Mutations in a minibinder against a Rhizobium response regulator

The target is a two-component system response regulator from Rhizobium.

Target sequence: MQPTDLQHDTHLPTISIVDDDAALRLSLVDLFESLEIRAMPYGSGDDFLSRADLGKAGCVLLDIHMPGMNGLDIQKQLAAIECMLPIVFMTDDATVPMSVQAMKRGASDFLLKPLDRPALVGATDRAIQLNAAKRAAAVEREITISAIRTLTPREREVMRHVAMGRLNKQIAHELAVSEMMIKIHRSRMMRKMHVGSLAELVKKLDMASKEYDVYL

Starting binder sequence: MSRRRREAERRLRLFGIRPEARRVGDRVEGRTARGKVLTLDEETARESPLLARIMEQVQVILEEER

Predicted complex (target, then binder):
């Protein structure tokens, strides 16, 4: 039947609400619950960073001006760990430069208090959709990495040379095997990687290993 | 595996950080879920409470690997 119950849970988005105003947090939780969207309130940036599940689906609705931690500093910290949660800022005191800085650093949206309900719902919807797209891309990357793990050591060596643009003859010379054996290993590698062309292979490898030491 | 190590691994997963660690000189390294290397030292910990929390959990893993 369904052996992957853990992945089912990761498809249920949660809006993390980070604001020091308890009345606002409660009203936002009530709003999102009325829309059947899970919302989790946090009274400070520190509470959010220590307790939230930053690896699950959703978005973050984040006040910029809070005691202790600035929301822009929280944005920077999340970026440093490659957090996929999009940030929708909210503030009662915004300048044009501040909103430009937040958006340049990758914020999904920027809202002024008092919050306009349709704008808030629209912004969080778009953020959740962006998160879903990012998570789908991450799944595709993991599929590629998993496929690489099914390769034999020889197939992986051949893949590395192929990705660097080497010809079968060059690879055969380098690995001290026949050109026919290279063709066989290359064919098996391409099949295991689920690609039909060098262009497809290079694209998958670029997406899978840009941030890693290349398996190649 | 000890309760202390299990708790550290759980906390790292909440941050989207792999439950693995490596010591490099006088600093430690963790990895994001996508494999990006996080170099964790006292300077980065002072500037980022999130990285400081991550460094604490990575250090627990290193201590428990003995």
């Amino acid at each position: 039947m369904q052996p992957t119950d853990l992945q089912h849970d990761t498809h249920l988005p949660t809006i993390s609400i980070v604001d020091d105003d308890a009345a606002l947090r409660l009203s936002l939780v009530d709003l999102f619950e009325s829309l059947e969207i899970r919302a989790m309130p946090y009274g400070s940036g520190d509470d959010f960073l220590s307790r939230a599940d930053l690896g699950k689906a959703g978005c973050v609705l984040l006040d910029i001006h809070m005691p202790g931690m600035n929301g822009l500093d929280i944005q920077k910290q999340l970026a440093a760990i490659e957090c996929m949660l999009p940030i929708v800022f909210m503030t009662d005191d915004a300048t044009v430069p501040m909103s430009v800085q937040a958006m340049k650093r990758g914020a999904s949206d920027f809202l002024l208090k008092p919050l306009d309900r349709p704008a808030l719902v629209g912004a969080t919807d778009r953020a959740i959709q962006l998160n879903a797209a990012k998570r789908a891309a991450a799944v595709e990357r993991e599929i590629t990495i998993s496929a690489i793990r099914t390769l034999t050591p020889r197939e992986r060596e051949v893949m590395r040379h192929v990705a660097m643009g080497r010809l079968n003859k060059q690879i055969a010379h380098e690995l001290a095997v026949s050109e026919m054996m290279i063709k066989i290993h290359r064919s098996r590698m391409m099949r295991k990687m689920h690609v039909g062309s060098l262009a497809e292979l290079v694209k998958k490898l670029d997406m899978a290993s840009k941030e890693y030491d290349v398996y190649l | 595996m000890s309760r202390r190590r299990r708790e550290a691994e759980r906390r790292l997963r909440l941050f989207g950080i792999r439950p693995e660690a490596r010591r490099v000189g006088d600093r430690v390294e963790g990895r994001t879920a996508r494999g990006k290397v996080l170099t964790l030292d006292e300077e980065t910990a002072r500037e980022s409470p999130l990285l400081a929390r991550i460094m604490e959990q990575v250090q627990v893993i290193l201590e428990e690997e003995r």

All structures and binding effects described here are computed rather than measured.

The first variant, Arg34→His in a binder loop, is predicted to bind more weakly than the start. Arginine lies against target Glu82 and Arg141, despite sharing the latter's charge. The variant cannot be placed reliably on the target, so its contacts offer no explanation. The start remains the running best.

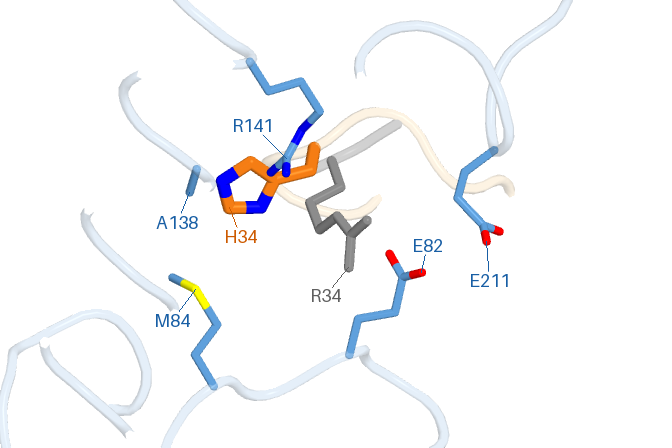
Arg34→His overlaid on the earlier pose near target Glu82 and Arg141, with the old side chain gray, the new one orange and target residues blue. Throughout, dashed lines are the polar contacts of just the one model drawn; a bond that most other predictions lack is treated as absent in the text.

Ile17→Leu, in another loop, improves predicted binding and is carried forward. Isoleucine rests on target Ile81, whereas leucine only grazes it. The binder shifts, and its Lys36 loses a hydrogen bond to the backbone of target Ala80. These losses do not explain the gain, which may come from the altered pose.

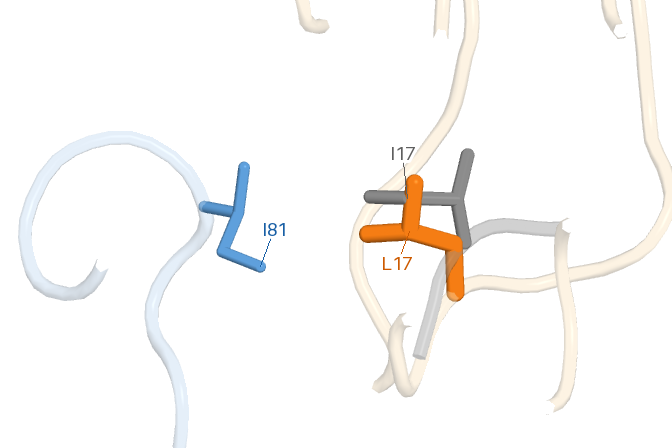
Ile17→Leu beside target Ile81.

Together, Leu14→Ser, Phe15→Arg and Arg53→Gln outperform the running best in silico, and all are kept. In the binder's first helix, Ser14 retains contact with target Asp53 and extends backbone-to-backbone hydrogen bonding from target Leu54 to include Gly55. Where Phe15 made little contact, Arg15 hydrogen-bonds to the backbone of target Leu49, Ser50 and Ala52. In the third helix, Gln53 gives up arginine's salt bridge to target Asp46. The pose also moves, and no single mutation can take the credit.

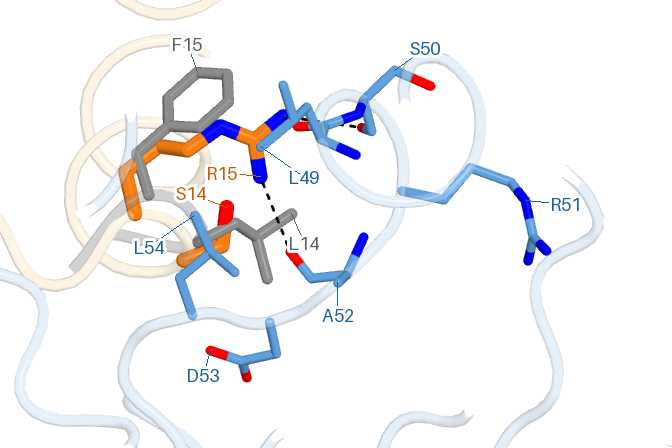
Phe15→Arg and Leu14→Ser with target Leu49 through Leu54.

With Leu50→Met, in the third helix, predicted binding is greatly reduced. Leucine sits against target Gln77, Leu78 and Ile81, and its backbone hydrogen-bonds to Gln77. Methionine reaches target Leu49 but loses that bond and the Leu78 contact, while binder Arg15 loses its bonds to target Ser50 and Ala52. This largely hydrophobic patch seems to require leucine's particular shape. Leu50 stays.

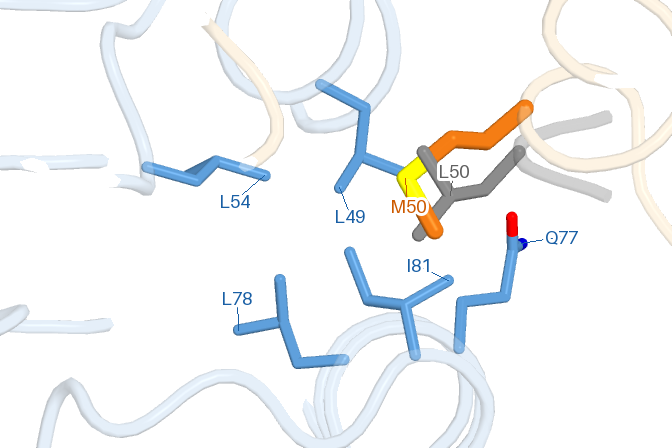
Leu50→Met among target Leu49, Leu54, Gln77, Leu78 and Ile81.

A variant combining Arg13→Leu, Ser14→Ala and Gly30→Leu is predicted to bind much worse and is dropped. Binder position 13 stays marginal, Ala14 keeps serine's contacts, and strand position 30 has no stable contact either way. Elsewhere, binder Arg15 loses bonds to target Ser50 and Ala52, and binder Thr32 leaves target Ile81, although binder Lys36 gains a salt bridge to target Glu82. The damage may therefore be indirect.

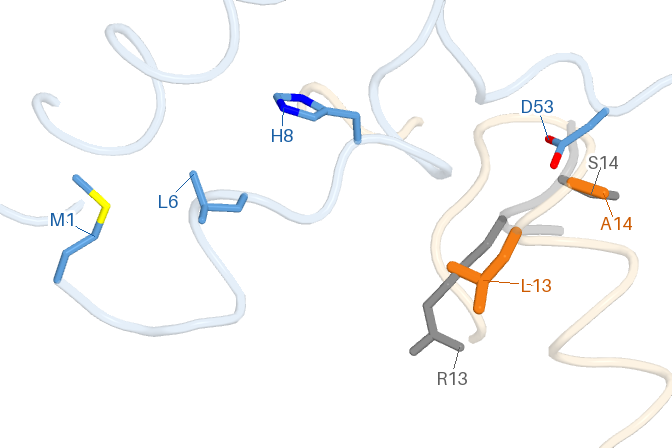
Ser14→Ala and Arg13→Leu with target Met1, Leu6, His8 and Asp53.

Gln53→Arg leaves predicted binding essentially unchanged. Glutamine only brushes target Leu49 and Ser50, while arginine presses on Ser50 and restores the salt bridge to target Asp46. However, binder Arg15 loses its bonds to target Ser50 and Ala52, so gain and loss may cancel. Gln53 is retained.

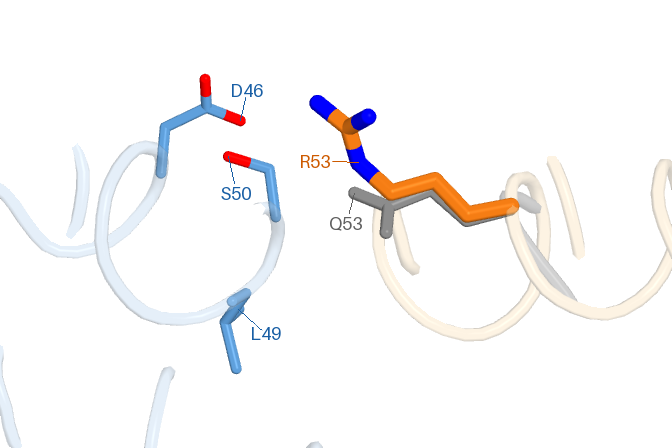
Gln53→Arg near target Asp46, Leu49 and Ser50.

The combination of Arg13→Leu, Ser14→Ala and Leu17→Ile underperforms in silico and is set aside. Leu13 makes no lasting contact, and Ala14 preserves the backbone bonds. Ile17 settles back onto target Ile81, but binder Leu38 loses that same residue, and binder Arg18 loses a salt bridge to target Glu142. This agrees with the earlier preference for Leu17, though the other mutations may contribute.

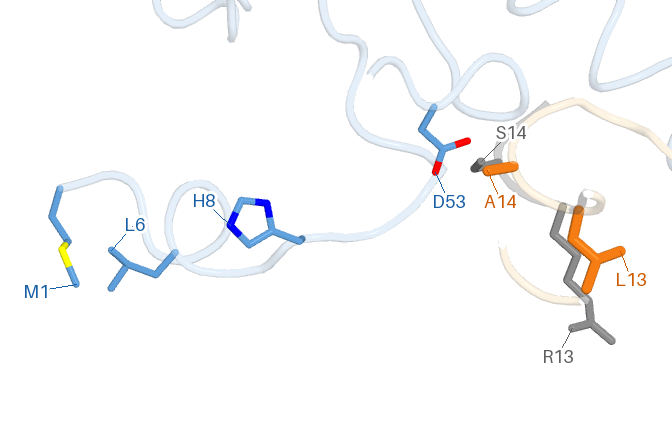
Ser14→Ala and Arg13→Leu shown with target Met1, Leu6, His8 and Asp53.

Ser14→Asp is expected to hurt binding. The backbone bonds to target Leu54 and Gly55 survive, but a negative side chain now sits beside target Asp53. Charge repulsion is the likely cost, and the neutral serine stays.

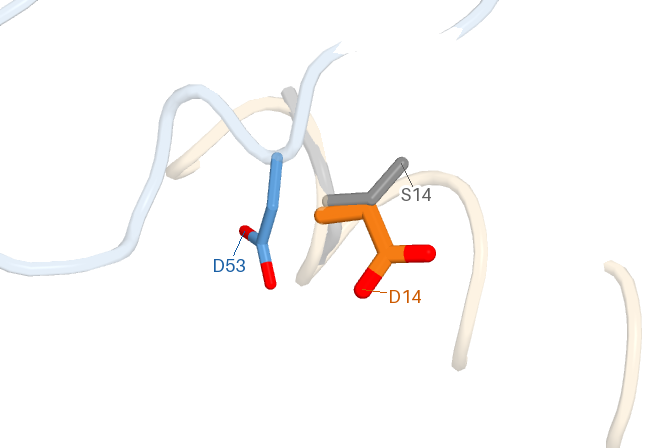
Ser14→Asp next to target Asp53.

Arg6→Glu, Arg13→Thr and Gln53→Tyr jointly reduce predicted binding and are not kept. Binder position 6 has no stable contact before or after, Thr13 skims target Asp53 and Gly55 as arginine did, and Tyr53 loses glutamine's faint contacts. Such small differences leave the result unexplained.

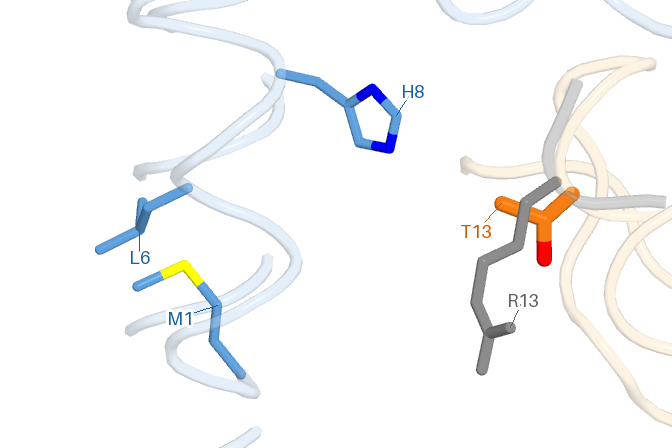
Arg13→Thr with target Met1, Leu6 and His8.

The variant carrying Leu17→Tyr, Arg34→Gln and Leu50→Ile is predicted to bind more weakly. Tyr17 gains a hydrogen bond to the backbone of target Ile81. Gln34 meets target Met84 but lacks arginine's salt bridge to target Glu82, and Ile50 loses target Leu78 and the backbone bond to target Gln77. The binder shifts, its Lys36 pairing with Glu82 while its Thr32 loses a hydrogen bond there. The new contacts apparently fail to compensate, and the running best stands.

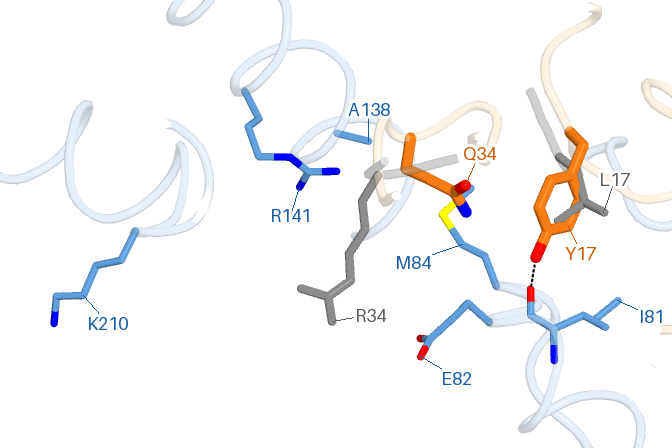
Arg34→Gln and Leu17→Tyr around target Ile81, Glu82, Met84 and Arg141.

Arg15→Leu is predicted to bind more tightly and becomes the running best. Leucine keeps the contact with target Leu54, a natural hydrophobic partner, but cannot make arginine's hydrogen bonds. Other binder residues take over: Arg11 bonds to the backbone of target Leu49 and Ser50, and Gln53 to that of Leu49. This division of labor plausibly outweighs the lost salt bridge between binder Arg18 and target Glu142.

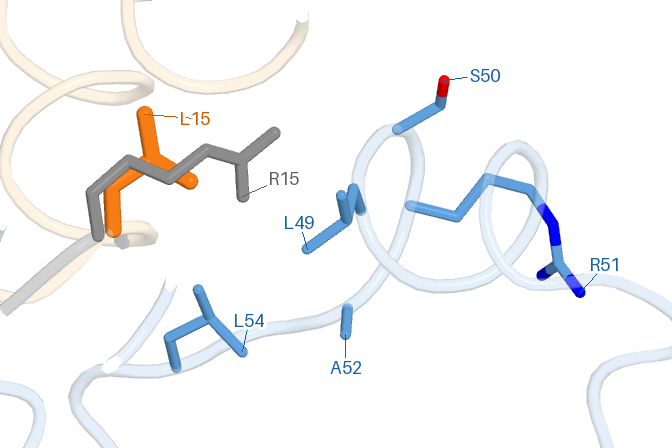
Arg15→Leu with target Leu49, Ser50, Arg51, Ala52 and Leu54.

On this new background, Gln53→Arg is expected to hurt binding. Glutamine bonds to the backbone of target Leu49, and arginine extends this to target Ser50 and Ala52, but binder Arg11 loses its bonds to that stretch. As in the earlier trial of this mutation, the binder's arginines appear to compete for the same carbonyl oxygens. Gln53 stays.

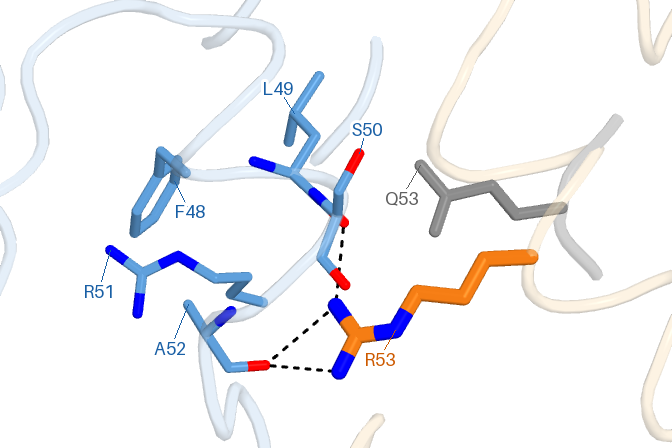
Gln53→Arg alongside target Phe48 through Ala52.

Making Thr32→Arg, Arg34→His and Lys36→Ser together sharply reduces predicted binding. These positions span the binder's second and third strands and the loop between them. Arg32 forms a salt bridge with target Glu82 but loses threonine's packing against target Ile81. His34 contacts target Ala138 in place of Glu211 and Tyr212, forfeiting a salt bridge, and the short Ser36 loses lysine's hold on Glu82 and Tyr212. Long, positive side chains at 34 and 36 probably suit this acidic region better. None of the mutations is kept.

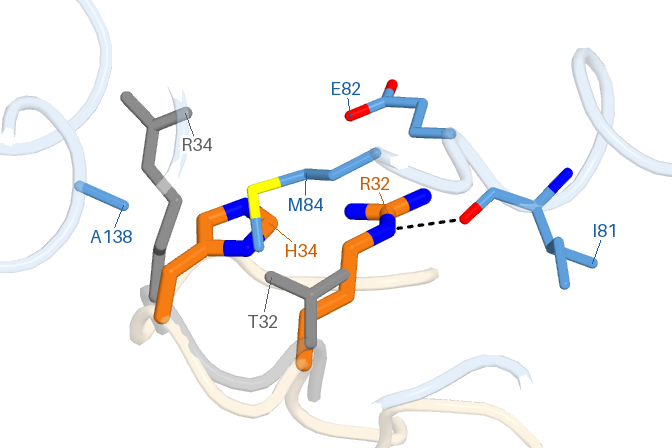
Arg34→His and Thr32→Arg near target Ile81, Glu82, Met84 and Ala138, with the old binder overlaid on the new pose.

A variant with Arg13→Ala, Arg31→Val and Ile54→Phe underperforms by a wide margin in silico and is discarded. None of these binder positions has more than a glancing contact before or after. The pose changes, however, and binder Arg11 loses its bonds to the target backbone while binder Leu15 leaves target Leu54. Peripheral residues may thus matter by positioning those that do make contact.

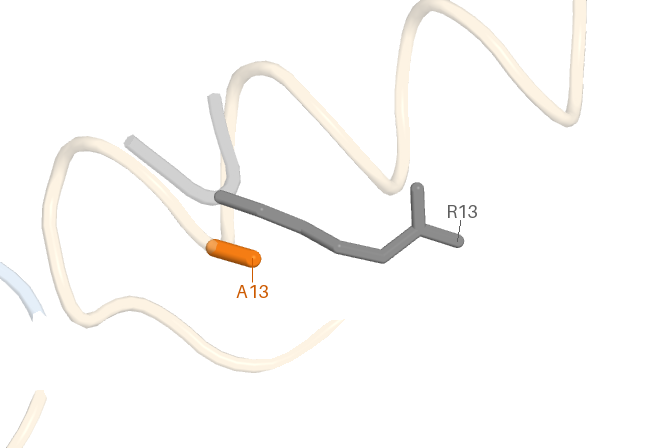
Arg13→Ala, with no target residue near enough to be drawn.

Ser14→Ala, Leu15→Arg and Leu17→Ile give a variant predicted to bind far more weakly. Ala14 keeps serine's contacts, and Ile17 lies more fully on target Ile81. Arg15 trades packing against target Leu54 for bonds to the backbone of target Leu49 and Ser50, while binder Arg11 and Gln53 lose theirs. The result fits the reversal of two individually favorable mutations, and the running best is retained.

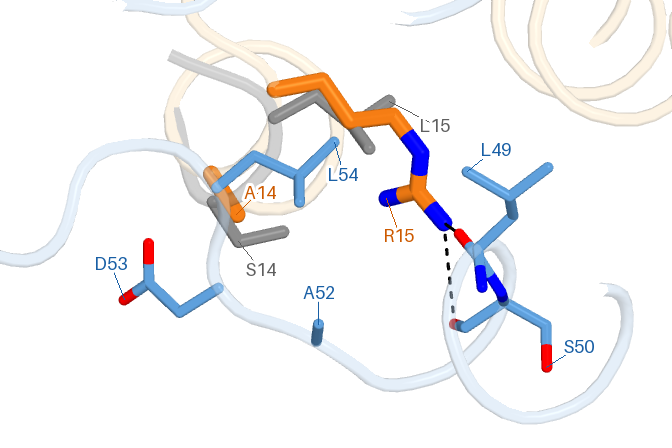
Ser14→Ala and Leu15→Arg with target Leu49, Ser50, Ala52, Asp53 and Leu54.

After Ser14→His, predicted binding is reduced, so serine stays. Histidine keeps the contact with target Asp53 and the backbone bonds to target Leu54 and Gly55, but binder Arg11 loses its bond to target Leu49. The larger ring may disturb how the first helix sits.

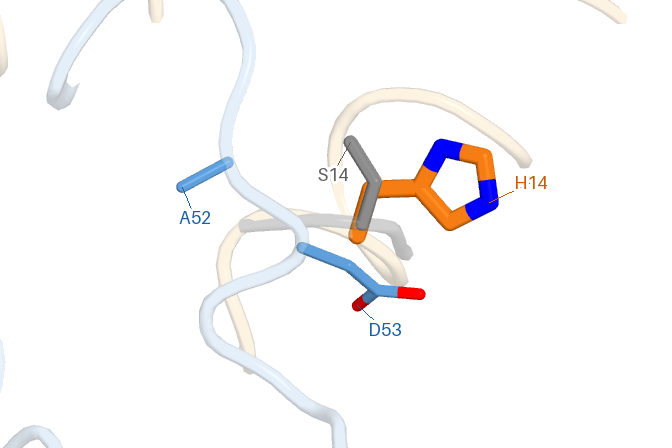
Ser14→His beside target Ala52 and Asp53.

The best design overall carries Leu14→Ser, Phe15→Leu, Ile17→Leu and Arg53→Gln. It is predicted to bind much more tightly than the start, and its interface is modelled with confidence.

Final binder sequence: MSRRRREAERRLRSLGLRPEARRVGDRVEGRTARGKVLTLDEETARESPLLAQIMEQVQVILEEER

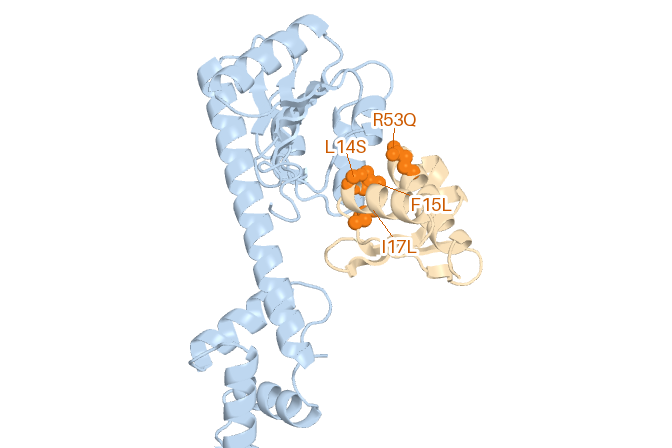
The whole final complex, with the target pale blue, the binder pale orange and side chains that differ from the start as orange spheres.

The predictions favor a binder that hydrogen-bonds to the target backbone from Leu49 to Gly55 and covers the hydrophobic surface around target Ile81. Along that backbone stretch, they favor a small, neutral serine at binder position 14 and leucine at 15, with Arg11 and Gln53 supplying side-chain hydrogen bonds. Near target Gln77 and Ile81, they favor leucine at binder positions 50 and 17, supported by contacts from binder Leu38 and Ser48. Binder Thr32, Arg34 and Lys36 suit the region around target Glu82, Glu211 and Tyr212, although only position 34 is varied alone.

The changes to avoid, according to the predictions, are aspartate or histidine at binder position 14, isoleucine at 17, histidine at 34, methionine at 50, and arginine at 15 or 53, where it appears to compete with binder Arg11.